# Side-chain edits in a nanobody against a Caldisphaera regulator

The target is a putative transcriptional regulator from Caldisphaera, or possibly one domain of it, and the binder is a 112-residue nanobody. All structures and binding outcomes are predictions from a modelled interface, not measurements.

Target sequence: MSQDKCELTQNLWEKLAKKWTLAVVYNLGKSNGSGFNELKNNIGNISPSSLVERLTELESMGIIKREVIPNKPPRVLYKLTKKGEELYNILDQLVSWYLKNSEVIIGNKEIA

Starting nanobody: EVQLVESGGGLVQAGGSLRLSCVASGIDISDDALAWYRQPPGNERDWVATIYEDETDYADSVKGRFTVSRDNAKNTLYLQMNSLEPEDTATYYCWDINYYIWGQGTLVTVSS

Numbering is sequential along each chain, not by an antibody scheme. The nanobody covers a helical patch of the target and the neighbouring strands and loop. In CDR1, Ile27 rests on target Pro73, Ala33 on target Phe36, and the Asp31 backbone hydrogen-bonds to target Asn37. CDR2 and framework Trp47 face target Asn37, Lys40, Pro48 and Ser49. CDR3 stretches from target Phe36, Asn37 and Val52 to Arg66, Pro73 and Pro74.

Each step edits the nanobody and is compared with the best design so far.

## 1. Tyr52Met

With Tyr52Met in CDR2, predicted affinity rises. Methionine lies against target Asn37, Lys40 and Pro48, just as tyrosine does. Its flexible chain may fit this surface more easily than a rigid ring, although the contacts alone do not explain the gain. Met52 is carried forward.

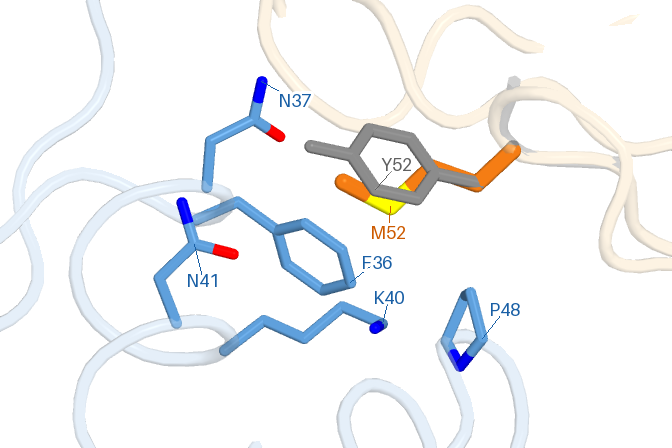
Tyr52Met near target Asn37, Lys40 and Pro48, with the old side chain gray, the new one orange and target residues blue. In every panel, a dashed line is a polar contact in that particular model; only those that persist from model to model count as bonds in the text.

## 2. Ala33Trp

Ala33Trp in CDR1 is predicted to destabilize the complex severely. Alanine sits against target Phe36, whereas the variant has no reliable pose. There is probably too little room for an indole ring, and Ala33 stays.

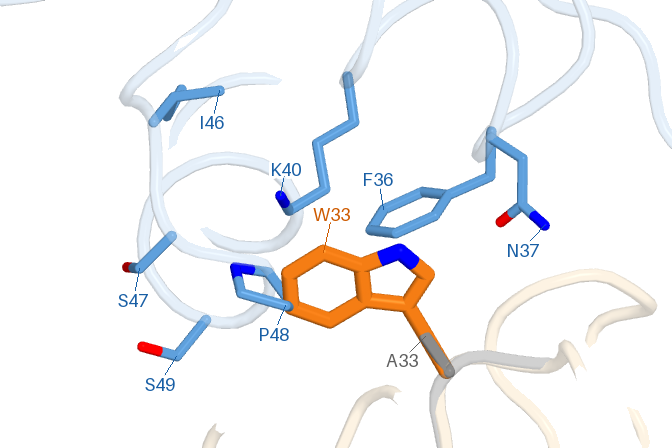
Ala33Trp, overlaid on the earlier pose, near target Phe36, Asn37 and Pro48.

## 3. Asn98Val

Predicted binding is far weaker with Asn98Val in CDR3. The asparagine hydrogen-bonds to target Asn37, which a valine side chain cannot do, and branching near the backbone might also disturb the loop. The variant cannot be placed confidently, leaving the cause uncertain. Asn98 is retained.

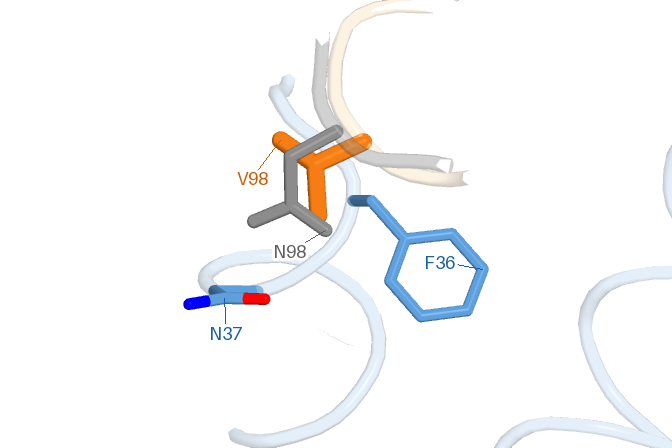
Asn98Val, overlaid on the earlier pose, beside target Phe36 and Asn37.

## 4. Thr50Ile

The modelled interface improves with Thr50Ile in CDR2. In the Met52 design, threonine only grazes target Pro48 and Ser49, while the larger, nonpolar isoleucine packs against both. Binder Asp57 also gains a hydrogen bond to the Ser49 backbone, though binder Ile97 loses contact with target Val52. Fuller packing plausibly accounts for the benefit, and Ile50 is adopted.

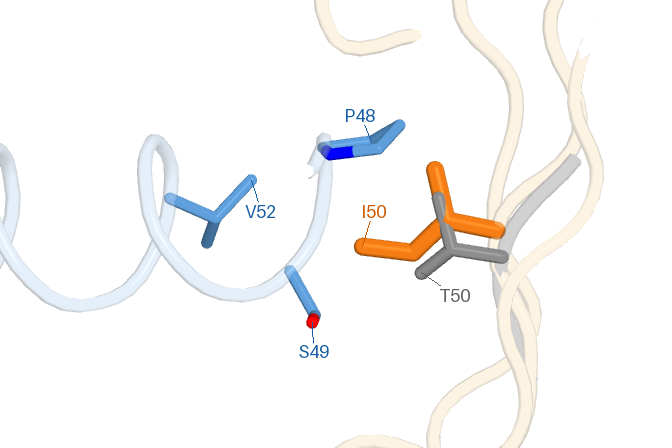
Thr50Ile beside target Pro48, Ser49 and Val52.

## 5. Ile50Leu, Glu55Asp, Trp95Phe and Tyr100Gly

When Ile50Leu, Glu55Asp, Trp95Phe and Tyr100Gly are combined, predicted affinity falls steeply. The original residues respectively cover target Pro48 and Ser49, form a salt bridge with Lys40, touch Val52, and engage Arg66 and Val76. Three replacements are smaller and may leave gaps, but no dependable pose emerges and no single edit can be blamed. None is kept.

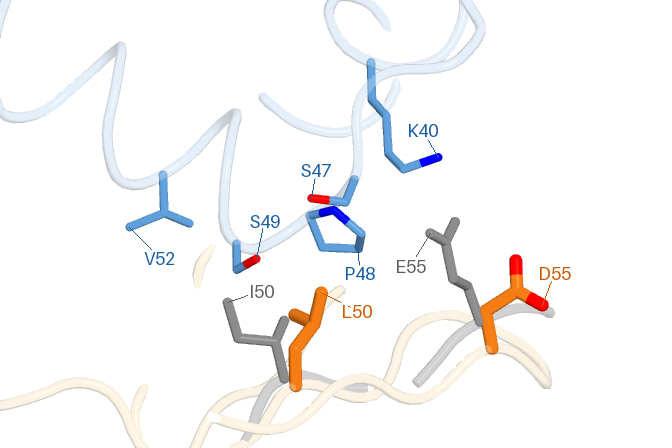
Ile50Leu and Glu55Asp, overlaid on the earlier pose, near target Lys40, Pro48 and Ser49.

## 6. Asp57Leu

Asp57Leu in CDR2 is predicted to impair binding greatly. Aspartate hydrogen-bonds to both the side chain and backbone of target Ser49. Leucine offers no acceptor for either, which probably explains why the model finds no convincing pose. Asp57 remains.

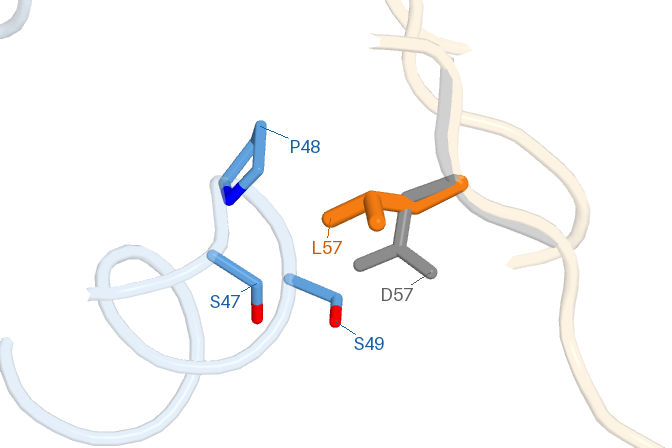
Asp57Leu, overlaid on the earlier pose, beside target Ser47, Pro48 and Ser49.

## 7. Gly26Ser

Gly26Ser in CDR1 leaves predicted affinity essentially unchanged. Glycine only brushes target Pro73, and serine makes no persistent contact, as expected at the interface's edge. Binder Asn98 trades its hydrogen bond to target Asn37 for a backbone-to-backbone bond with target Val76. The edit is not kept.

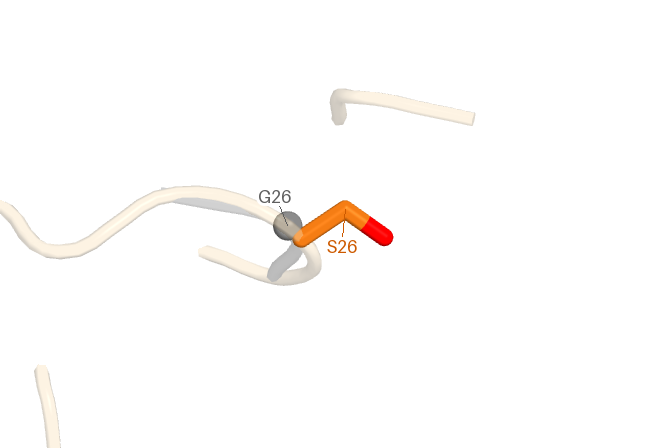
Gly26Ser, with no target residue near enough to draw.

## 8. Asp31Leu

Predicted binding is about the same after Asp31Leu in CDR1. The hydrogen bond to target Asn37 comes from this residue's backbone and survives the exchange. Binder Asn98 again loses its bond to Asn37, suggesting that this bond alone does not explain step 3. Asp31 is left in place.

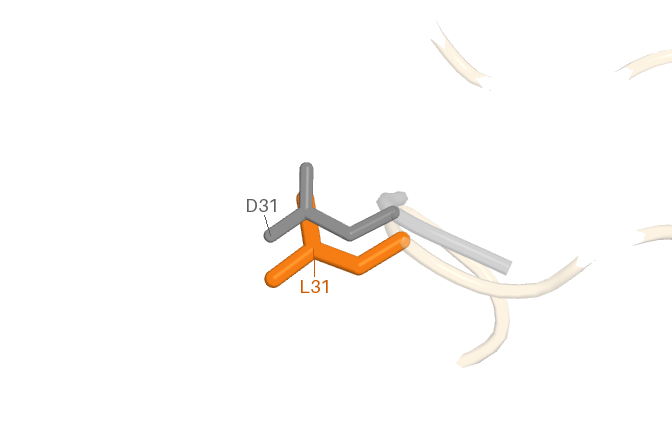
Asp31Leu, with no target residue within drawing range.

## 9. Glu55Leu

The modelled interface deteriorates with Glu55Leu in CDR2. Leucine preserves the packing on target Pro48 but cannot form the salt bridge with target Lys40, and binder Asp57 loses its bond to the target Ser49 backbone. Nonpolar contact apparently cannot replace the charge pair, so Glu55 stays.

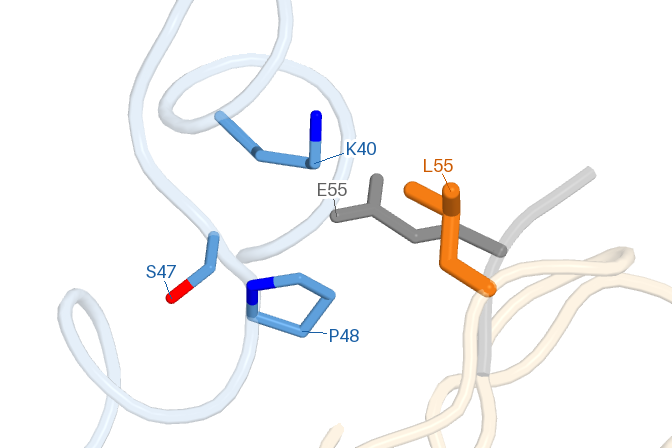
Glu55Leu near target Lys40, Ser47 and Pro48.

## 10. Ile50Leu

With Ile50Leu alone, predicted binding is weaker. Both isomers contact target Pro48 and Ser49. Binder Ile97 regains target Val52, but binder Asp57 loses its hydrogen bond to the Ser49 backbone, reversing the shifts of step 4. Isoleucine's shape may support that bond better than either leucine or threonine, and Ile50 is retained.

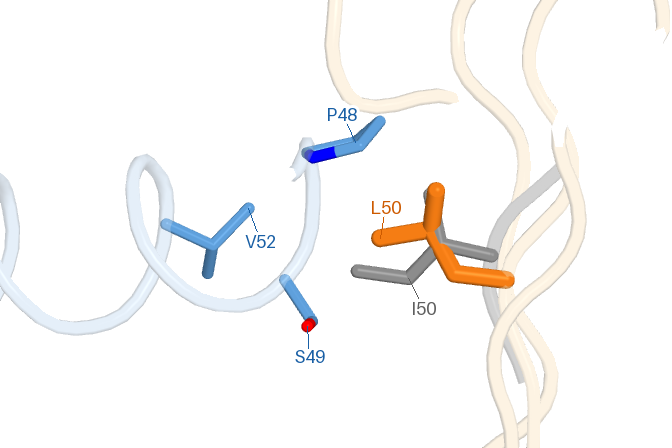
Ile50Leu beside target Pro48, Ser49 and Val52.

## 11. Tyr100Lys

Tyr100Lys in CDR3 makes predicted affinity fall sharply. Tyrosine hydrogen-bonds to target Arg66 and lies against both Arg66 and Val76. Lysine removes the ring and would bring a positive charge near the arginine, a plausible reason that no reliable pose is found. Tyr100 stays.

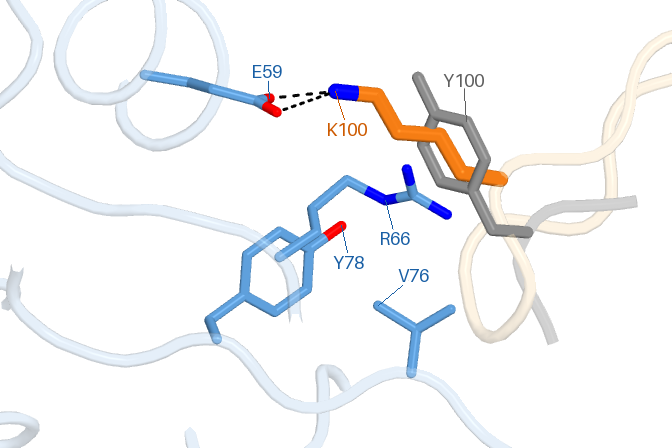
Tyr100Lys near target Glu59, Arg66, Val76 and Tyr78.

## 12. Tyr99Met

Tyr99Met in CDR3 is predicted to stabilize the complex. Methionine keeps tyrosine's contacts with target Pro73 and Pro74 but gives up the one with Arg75. That arginine now forms a salt bridge with binder Asp32, and binder Asn98 pairs backbone to backbone with target Val76. Removing the ring may make room for these polar interactions. Met99 is carried forward.

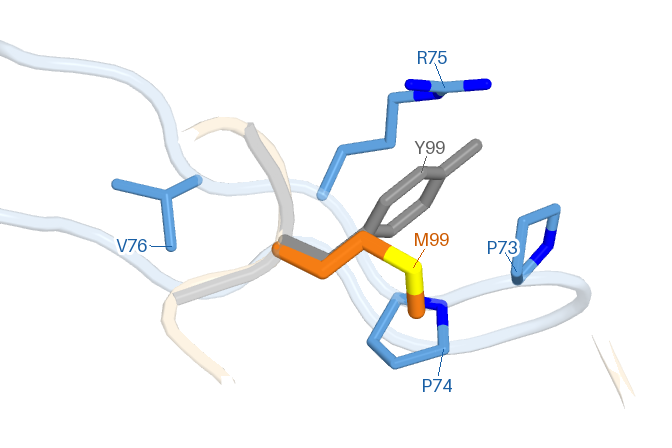
Tyr99Met beside target Pro73, Pro74, Arg75 and Val76.

## 13. Asp32Tyr

Predicted binding is much weaker with Asp32Tyr in CDR1. The newly formed salt bridge to target Arg75 disappears, and tyrosine makes only glancing contact with target Asn37. Lost charge pairing, perhaps compounded by added bulk, is the likely cause. Asp32 is retained.

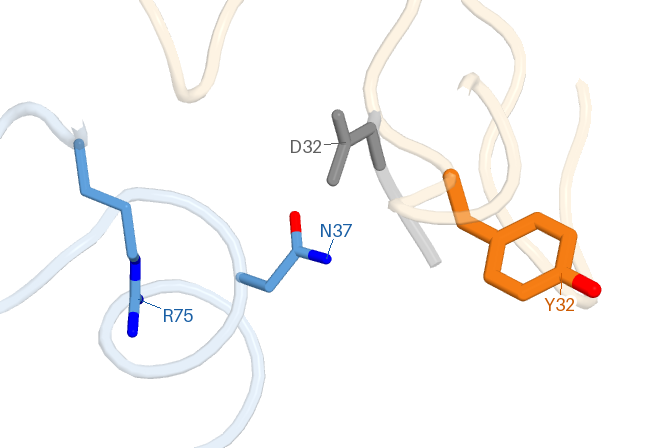
Asp32Tyr near target Asn37 and Arg75.

## 14. Asp32Thr, Ala33Arg, Ile50Leu and Ile97Leu

Together, Asp32Thr, Ala33Arg, Ile50Leu and Ile97Leu are predicted to destabilize the complex strongly. The set removes the charge facing target Arg75, puts a long cation beside target Phe36, and reshapes side chains touching Pro48 and Phe36. Without a trustworthy pose the effects cannot be separated, although Ile50Leu is already unfavourable alone. All are discarded.

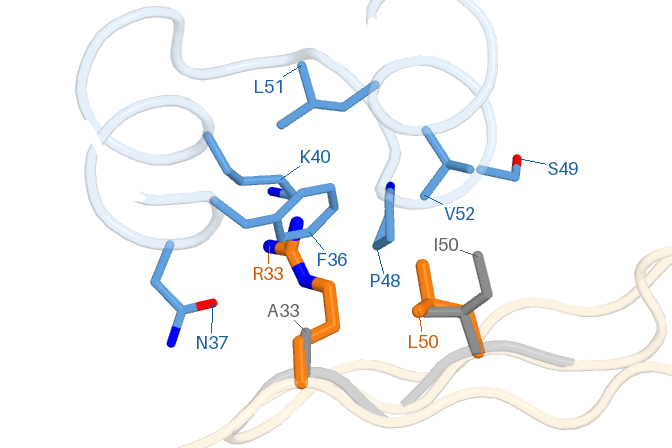
Ala33Arg and Ile50Leu, overlaid on the earlier pose, near target Phe36, Lys40, Pro48 and Ser49.

## 15. Ile50His, Glu55Asp, Asp57Leu and Trp95Phe

With Ile50His, Glu55Asp, Asp57Leu and Trp95Phe, the modelled interface deteriorates badly. The original residues cover target Lys40, Ser47, Pro48, Ser49 and Val52, with Asp57 by now hydrogen-bonding to both serines. The variant cannot be positioned with confidence. Asp57Leu could suffice to explain this, given step 6, so little is learned about the others. None is adopted.

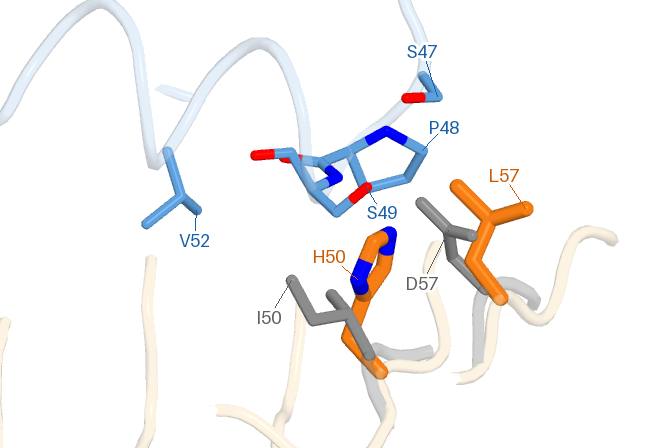
Asp57Leu and Ile50His, overlaid on the earlier pose, near target Ser47, Pro48, Ser49 and Val52.

## 16. Ala33Tyr

Ala33Tyr is predicted to impair binding severely. Tyrosine reaches beyond target Phe36 to Asn37, Lys40 and Pro48, and binder Ile97 regains target Val52. However, binder Met52 loses its contacts with target Phe36, Lys40 and Pro48. The ring seems to displace a well-fitted neighbour, consistent with the crowding inferred for tryptophan. Ala33 stays.

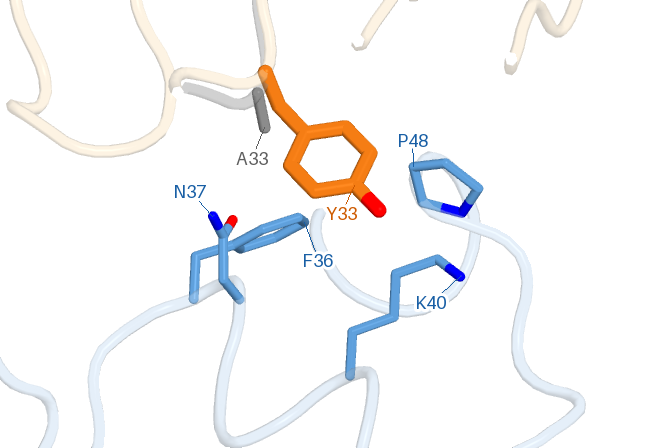
Ala33Tyr among target Phe36, Asn37, Lys40 and Pro48.

## 17. Ile27Trp, Glu55Leu, Asp57His and Ile97Asn

Predicted affinity falls a long way with Ile27Trp, Glu55Leu, Asp57His and Ile97Asn. These edits add bulk at target Pro73, remove the acids facing target Lys40 and Ser49, and put a polar group by target Phe36. No credible pose results, and only Glu55Leu has been shown to be unfavourable by itself. The set is dropped.

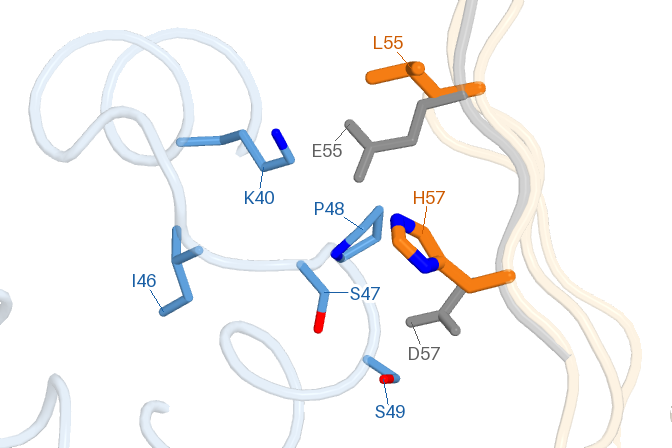
Glu55Leu and Asp57His, overlaid on the earlier pose, near target Lys40, Ser47, Pro48 and Ser49.

## 18. Ile27Glu, Asp31Ser, Asp32Glu and Asp57Glu

With Ile27Glu, Asp31Ser, Asp32Glu and Asp57Glu, predicted binding is stronger. Glu27 still rests on target Pro73, while Ser31 loses the backbone bond to target Asn37 and only skims it. Glu32 preserves the salt bridge with target Arg75. Glu57 keeps the hydrogen bonds to target Ser47 and Ser49, and its packing shifts from Pro48 to Ser49. The longer acids may reach their partners more comfortably, but no edit can be credited individually. All four are carried forward.

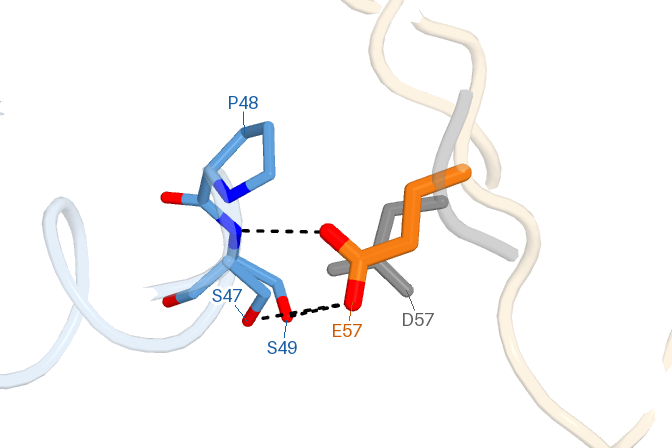
Asp57Glu beside target Ser47, Pro48 and Ser49.

## 19. Glu27Ile, Ser31Asp, Met52Tyr and Tyr100Asp

The combination of Glu27Ile, Ser31Asp, Met52Tyr and Tyr100Asp is predicted to impair binding. Ile27 keeps contact with target Pro73, and Asp31 restores the backbone bond to target Asn37. Tyr52 lacks methionine's contacts with target Phe36 and Pro48, while Asp100 forms a salt bridge with target Arg66 but loses the packing on Arg66 and Val76. Reduced packing may outweigh the polar gains, though the contributions are not isolated. The set is not kept.

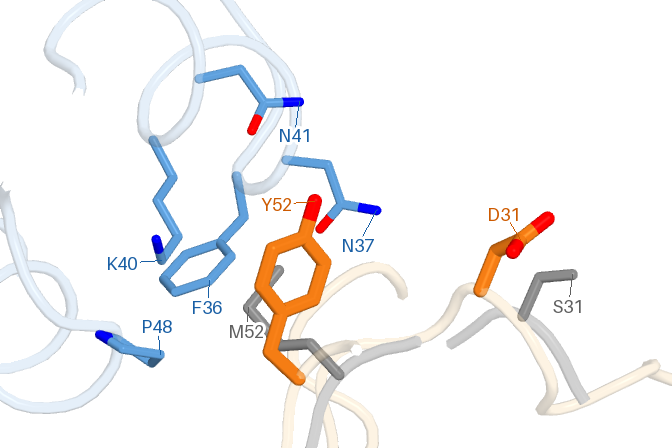
Met52Tyr and Ser31Asp near target Phe36, Asn37, Lys40 and Pro48.

## The resulting design and the target's preferences

The best design overall comes from step 18 and carries Ile27Glu, Asp31Ser, Asp32Glu, Thr50Ile, Tyr52Met, Asp57Glu and Tyr99Met. Its interface is modelled with confidence, and its predicted binding is far stronger than that of the starting nanobody.

Final nanobody: EVQLVESGGGLVQAGGSLRLSCVASGEDISSEALAWYRQPPGNERDWVAIIMEDETEYADSVKGRFTVSRDNAKNTLYLQMNSLEPEDTATYYCWDINMYIWGQGTLVTVSS

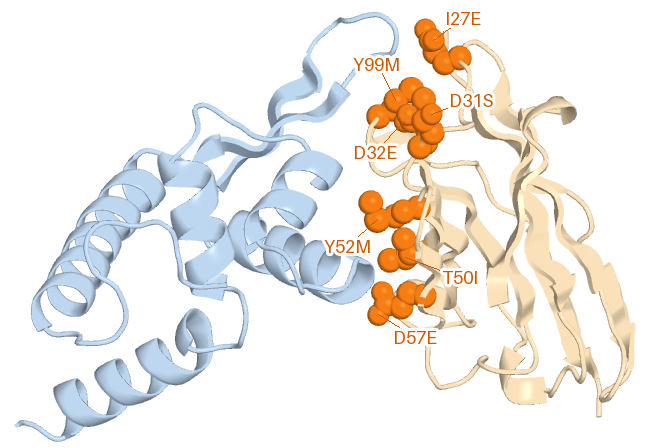
The whole final complex, with the target pale blue, the binder pale orange and side chains that differ from the start as orange spheres.

The predictions favor closely fitted nonpolar side chains over target Phe36 and Pro48: a small alanine at binder position 33, isoleucine at 50 and methionine at 52. Methionine is also preferred to tyrosine at 99, against target Pro73 and Pro74. Binder Trp47, Trp95 and Ile97 add packing, but none is tested alone.

Around this core, the models favor acids at binder positions 32 and 55, paired with target Arg75 and Lys40, and at 57, accepting hydrogen bonds from target Ser47 and Ser49. They also favor keeping binder Asn98, near target Asn37 and Val76, and Tyr100, which both packs against and hydrogen-bonds to target Arg66. Binder positions 26 and 31 appear more tolerant.

On these predictions, the edits to avoid are large rings at 33, leucine at 50, valine at 98, lysine at 100, and hydrophobic replacements for the acids at 32, 55 and 57. An added contact is not expected to help if it displaces a well-placed neighbour.